Editing a minibinder against a PilZ protein

A tyrosine sat just past the end of a helix in the target, the type IV pilus assembly protein PilZ from Terriglobales, or possibly one domain of it. That helix, lined with valines and glycines, formed much of the site facing a 76-residue minibinder.

Target sequence: MNMDDRRKFERIALPDSTKVFAHDKQGERLGRVRVIGRGGLLIETRQAFDPGSHHELVLVDDTEGIKRPVPAVARYITPQGIGFEFETLEPDAAVEIGVIIGKYYSATAGH

Starting binder: MSRGERIVIKAAQEYIEKARKGEKLSEQEKKQLKFQIIGLLGDRFDAEKLVSLKTNEEVIEYLEELISYIRNNPIQ

Predicted structure:
Amino acid sequence: MNMDDRRKFERIALPDSTKVFAHDKQGERLGRVRVIGRGGLLIETRQAFDPGSHHELVLVDDTEGIKRPVPAVARYITPQGIGFEFETLEPDAAVEIGVIIGKYYSATAGH
Amino acid sequence: MSRGERIVIKAAQEYIEKARKGEKLSEQEKKQLKFQIIGLLGDRFDAEKLVSLKTNEEVIEYLEELISYIRNNPIQ
Repeated sequence: MNMDDRRKFERIALPDSTKVFAHDKQGERLGRVRVIGRGGLLIETRQAFDPGSHHELVLVDDTEGIKRPVPAVARYITPQGIGFEFETLEPDAAVEIGVIIGKYYSATAGH
Repeated sequence: MSRGERIVIKAAQEYIEKARKGEKLSEQEKKQLKFQIIGLLGDRFDAEKLVSLKTNEEVIEYLEELISYIRNNPIQ
């Protein structure tokens, strides 16, 4: 593992007032995104997801005009929600995730 | 041109204009664009270099190279 790989897993907590959500592919809201990074996100949701299961989440941020399918694998369950790891992202999705990260990034929190 | 390419080019152009007026990009502004460049280009362009640049002249040169790279290497 080289030193540059540590920055690939940087994640940020989104403020409680943030309107960034994950929907399923049918358009139903799964929940609010609580944590997001380049490699995944954590969704506050009551729905059950089996670890290792594959899903097409839809990342939604109306203030940025984002409605983007993001393929992901459910990885872990916490009291705060379900953690997902992204599969291969298309460039548009990766850029839009970067927009969200950059909007809420803090210099003291995100190095 | 894809949406991701348009987002990055627009941000780069806005920052070039800011720098030409003599304004400096904040560390936060540089990091915001860095994450977008990484999303669009991954390792094909040195996004970390932006954060290290000290002068507006260096920033403008870097951003012009970025825009040229995107236009010459379209994703779609």

All structures and effects on binding described here came from computation, not experiment. Each mutant carried one edit to the binder and was compared with the working design, the best found up to that point.

The first mutant changed Q to N at position 32, in the binder's second helix. Q32 had rested against target G102 and hydrogen-bonded to its backbone. The predicted effect on binding: a probable wash. The shorter N32 kept the contact without the hydrogen bond, suggesting that this bond contributed little. Q32 stayed.

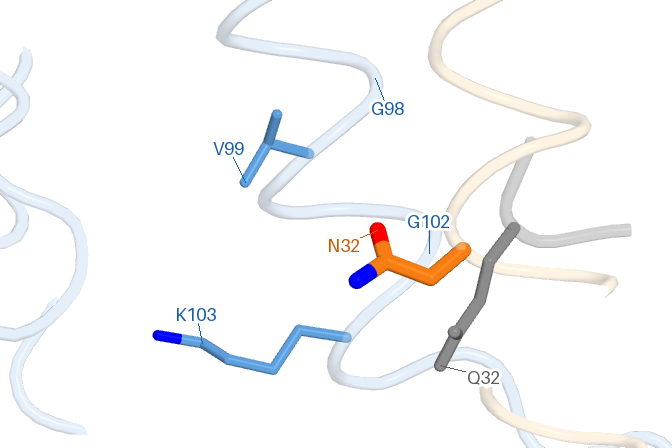
Q to N at position 32 near target G102 and K103, with the old side chain gray, the new one orange and target residues blue. These views use one predicted model apiece and draw its polar contacts as dashes; a bond that most other predictions lack is treated as absent in the text.

Along the same helix, Q36 lay against target V99 and was changed to R. What this produced, in the model, was tighter binding. R36 still met V99, while binder V8 lost touch with target V95. Arginine's long hydrocarbon stem may have covered the valine better, though no new contact explained the gain. R36 entered the working design.

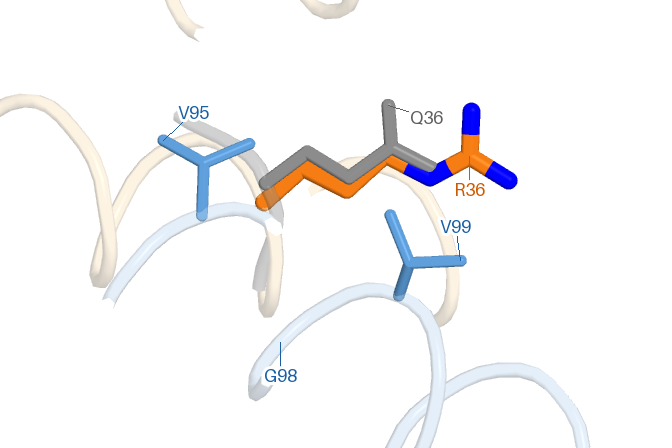
Q to R at position 36, with target V95, G98 and V99.

Binder L40, also in the second helix, leaned on target V95. Changing L to S at position 40 was predicted to be strongly unfavorable for binding. The mutant could not be placed reliably on the target. A small, polar serine probably left the valine without nonpolar cover, and L40 was kept.

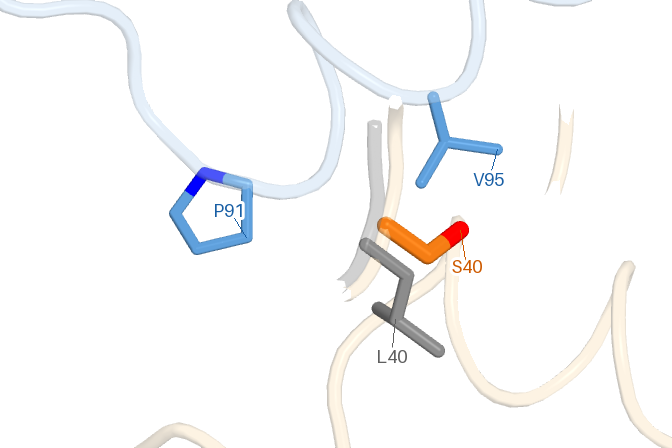
L to S at position 40, laid onto the earlier pose, with target P91 and V95.

In the binder's first helix, R3 formed a salt bridge with target E96 and a hydrogen bond to the G65 backbone, despite lying near the like-charged R68. Had the edit of R to F at position 3 been adopted, it would have replaced a far better predicted binder. No dependable pose emerged. Phenylalanine's side chain can make neither polar interaction, which likely accounted for the loss.

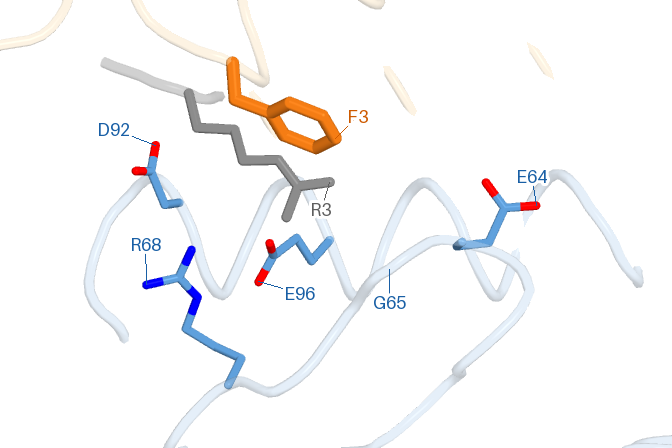
R to F at position 3, with target E64, G65, R68, D92 and E96.

One turn along, binder I7 also touched target V95. With I changed to K at position 7, the binder was predicted to hold the target much less tightly. Its placement became uncertain, plausibly because a charged group suited the greasy valine poorly. I7 remained.

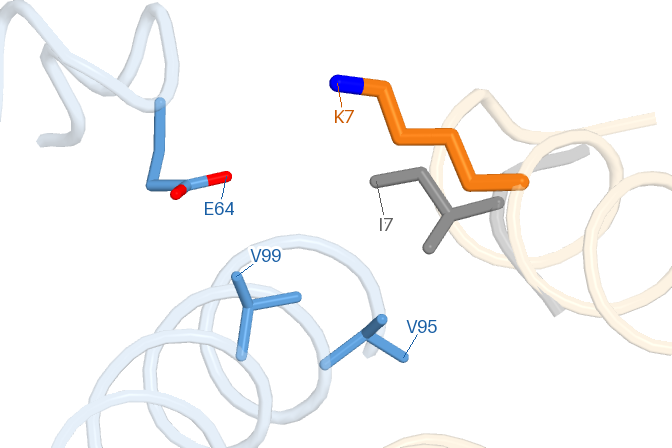
I to K at position 7, laid onto the earlier pose, with target E64, V95 and V99.

Back in the second helix, K31 only grazed target Y105, the tyrosine beyond the target's helix. K to Y at position 31, as modelled: a probable large improvement. Y31 lay against both Y105 and A107. A broad, rigid ring presumably buried more of this surface than a flexible lysine could. The edit joined R36 in the working design.

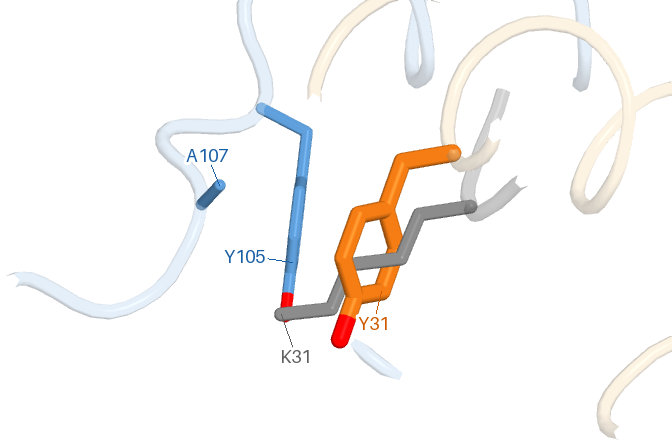
K to Y at position 31, with target Y105 and A107.

Another mutant changed L to F at position 40, where the leucine contacted target V95. What came of it was much weaker predicted binding. Yet F40 touched both P91 and V95, and binder D43 gained a salt bridge with target K8. These contacts did not explain the drop, a reminder that extra contacts need not mean a better fit. The edit was discarded.

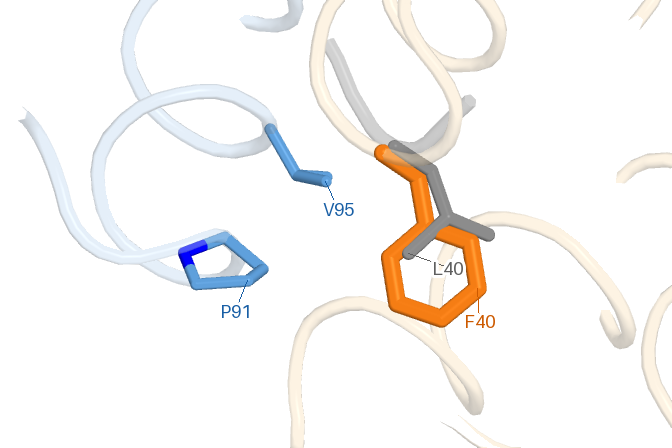
L to F at position 40, with target P91 and V95.

Binder E61, in the fourth helix, had no lasting contact with the target. Changing E to A at position 61 was computed to be neutral for binding. The alanine made no steady contact either, as suited a position away from the interface, and E61 was left in place.

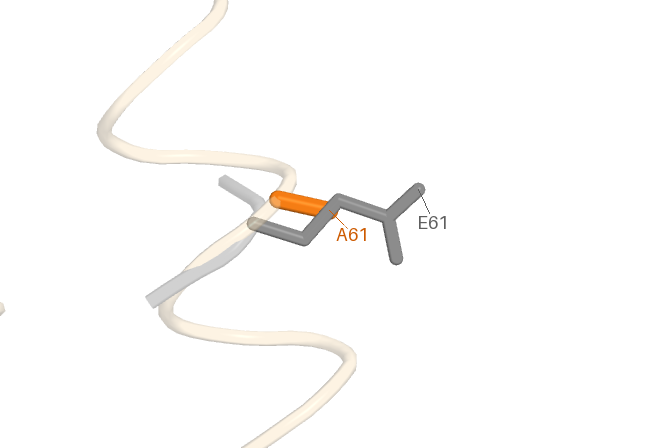
E to A at position 61, with no target residue close enough to draw.

In the binder's opening loop, S2 brushed target D92. Had S to T at position 2 gone ahead, the working design would have been roughly matched in predicted binding. T2 touched D92 just as lightly, and binder F35 lost contact with target G102. The two small hydroxyl side chains seemed interchangeable here, and S2 stayed.

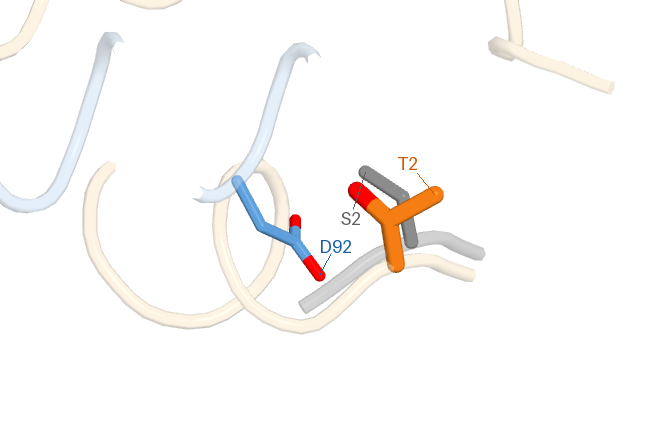
S to T at position 2, with target D92.

Binder G4, in the first helix, hydrogen-bonded through its backbone to target D92. With G changed to I at position 4, the binder appeared in the model to bind far less tightly. No trustworthy pose was found. Glycine allows a very close approach, which a branched side chain probably obstructed, so G4 was retained.

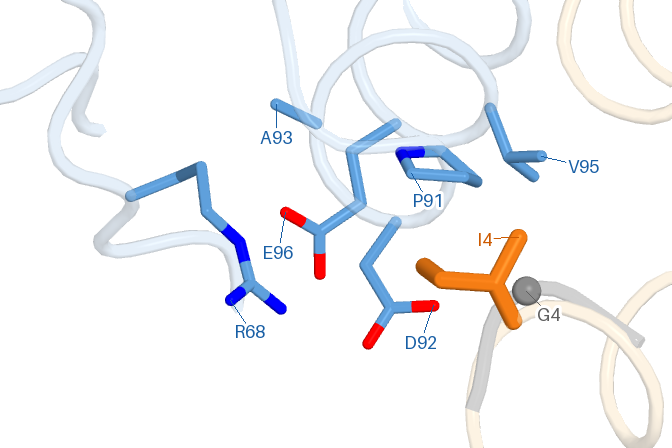
G to I at position 4, laid onto the earlier pose, with target P91, D92, V95 and E96.

Binder L40, still against target V95, was then changed to W. The predicted result for binding: probably no real change. W40 reached P91 and V95, and binder V8 regained contact with V95. Bulk alone therefore could not explain the loss with phenylalanine, which had touched the same residues; the exact fit may have mattered. L40 stayed.

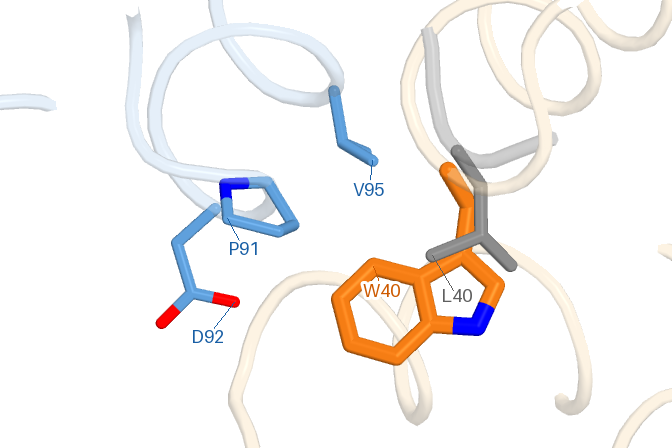
L to W at position 40, with target P91, D92 and V95.

In the binder's second helix, I38 rested against a target loop residue that shared its number, R38. What I to E at position 38 yielded was tighter predicted binding. E38 kept that contact and added a salt bridge and a backbone hydrogen bond with the arginine, while binder Q32 recovered its bond to the target's G102 backbone. Pairing opposite charges was the likely benefit. E38 was carried forward with Y31 and R36.

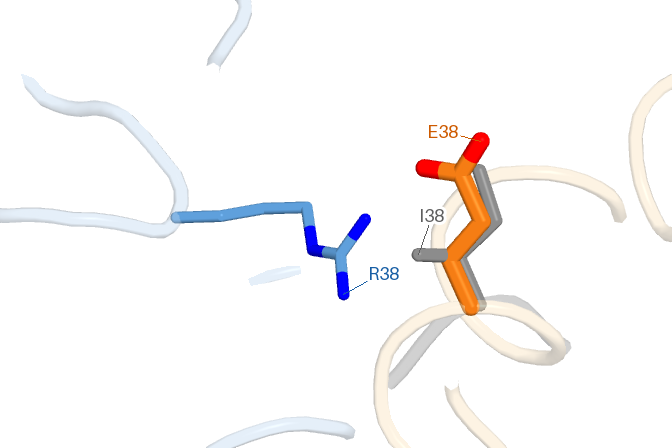
I to E at position 38, with target R38.

The next mutant changed R to G at position 36, where the arginine covered target V99. This was highly unfavorable for predicted binding. G36 made only glancing contact with V95, and hydrogen bonds from binder Q28 to target A107 and from binder E38 to target R38 disappeared. Glycine left V99 uncovered and may also have loosened the helix. R36 was kept.

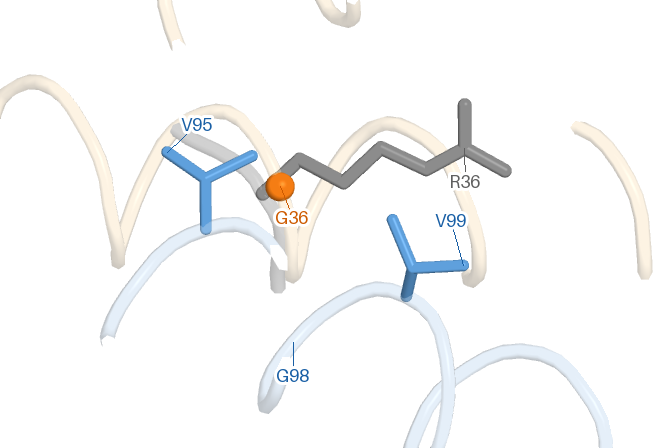
R to G at position 36, with target V95, G98 and V99.

The same arginine over target V99 was also changed to Y. Had this edit at position 36 been accepted, the outgoing working design would have been the better predicted binder. Y36 contacted G98 and V99, but binder E38 lost its backbone hydrogen bond to target R38. A long, flexible side chain perhaps fitted here better than a stiff ring.

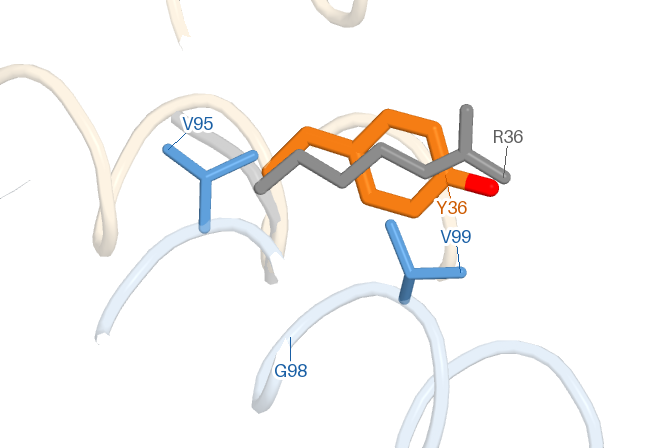
R to Y at position 36, with target V95, G98 and V99.

Binder E38 held target R38 through a salt bridge, a backbone hydrogen bond and close contact. With E changed to Y at position 38, the binder was expected to bind less tightly. Y38 lay against target K8 and R38 but made neither polar link. As with the original isoleucine, contact without a negative charge seemed to be worth less, and E38 remained.

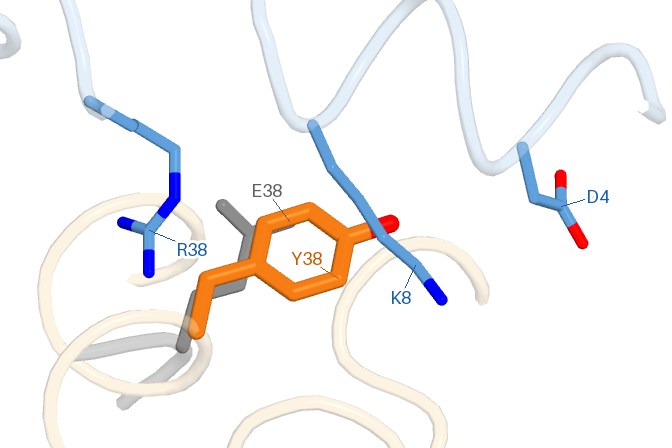
E to Y at position 38, with target D4, K8 and R38.

Binder F35, in the middle of the second helix, spread across target G98, I101, G102 and Y105. F to E at position 35, by prediction: a probable severe impairment. E35 formed salt bridges with target R7 and R38 and a backbone hydrogen bond to R38, but no longer touched G102 or Y105. Binder K34 also came near the like-charged R7, and binder E38 lost its backbone bond. The new charge pairs apparently could not replace a ring lying flat over the glycines. F35 stayed.

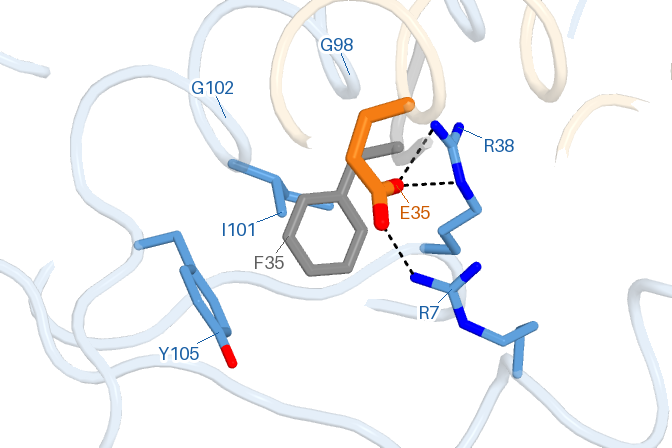
F to E at position 35, with target R7, R38, G98, I101, G102 and Y105.

Earlier in that helix, Q28 hydrogen-bonded to the backbone of target Y105 and A107. What Q to E at position 28 produced was weaker modelled binding. E28 touched and hydrogen-bonded to S106 instead, while binder Y31 lost target A107 and binder E38 lost its backbone bond. Glutamine can donate hydrogen bonds to backbone carbonyls and charged glutamate cannot, which may explain the shift. Q28 was retained.

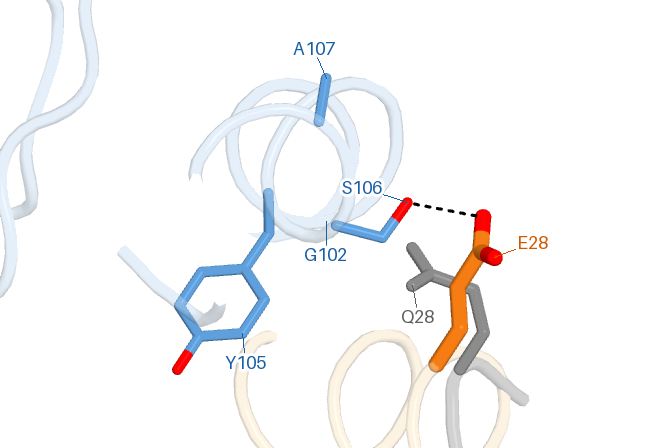
Q to E at position 28, with target G102, Y105, S106 and A107.

Binder G4, with its backbone bond to target D92, was changed to P. This edit at position 4 was predicted to be unfavorable for binding. P4 contacted P91, D92 and V95, and binder R3 gained a salt bridge with D92, but binder S2, R3 and Q32 lost hydrogen bonds to target D92, E64 and G102, respectively. Proline lacks a backbone NH and, like isoleucine, probably crowded this close approach. G4 stayed.

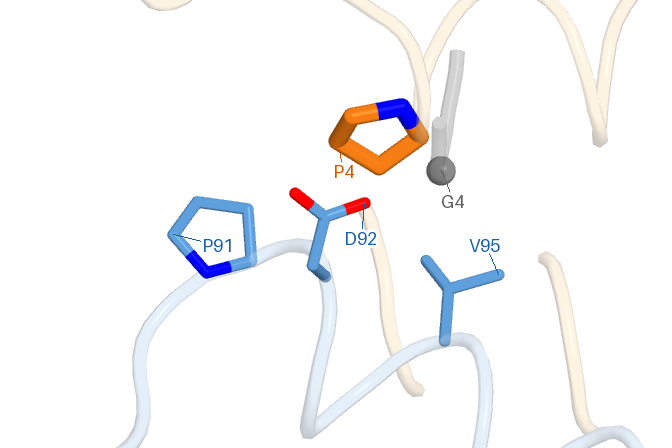
G to P at position 4, with target P91, D92 and V95.

Binder R3, still near target R68, now bonded to the target's E64 backbone and paired with E96. Had R to E at position 3 gone ahead, predicted binding would have fallen below that of the working design. E3 merely skimmed D92. Any relief from repulsion with R68 seemed to be outweighed by losing the arginine's links among acidic neighbors, so R3 was kept.

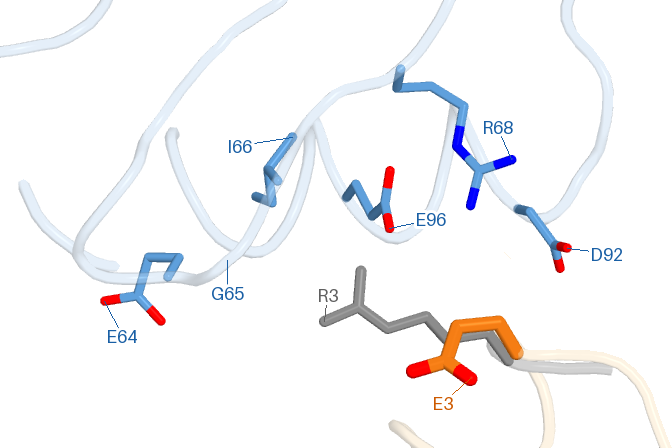
R to E at position 3, with target E64, R68, D92 and E96.

The best design overall carried K to Y at position 31, Q to R at position 36 and I to E at position 38. It was predicted to bind far better than the starting binder, with a confidently modelled interface.

Final binder: MSRGERIVIKAAQEYIEKARKGEKLSEQEKYQLKFRIEGLLGDRFDAEKLVSLKTNEEVIEYLEELISYIRNNPIQ

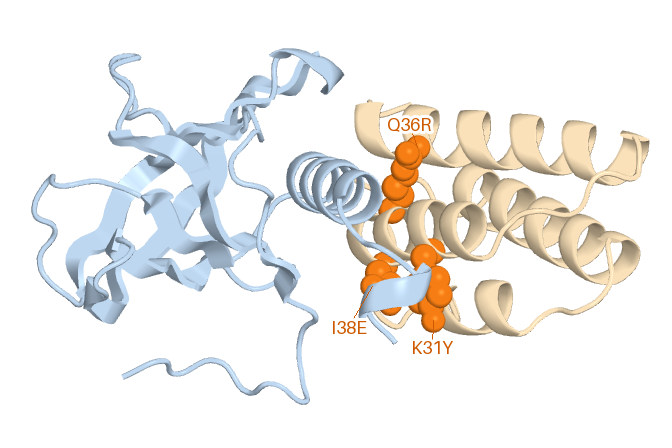
The final complex, with the target pale blue, the binder pale orange and the side chains that differ from the start as orange spheres.

Overall, the predictions favored nonpolar cover along the target's helix. Binder I7 and L40 supplied it at V95, F35 across G98 to Y105, and the long R36 at V99, with Y31 extending it onto Y105 and A107. Around this strip they favored matched polar partners: arginine at binder position 3 for target E96, glycine at 4 for a close backbone approach to D92, glutamine at 28 for the loop backbone, and glutamate at 38 for target R38.

The modest edits at binder positions 2, 32 and 61 made little predicted difference. The predictions argued against the charged residues tried at 7, 28 and 35, against serine at 40 or glycine at 36, against adding bulk at 4, and against giving up the charges at 3 and 38. Aromatic rings needed the right setting: one was favored at 31 but not at 3, 36 or 38, and at 40 tryptophan was tolerated while phenylalanine was not.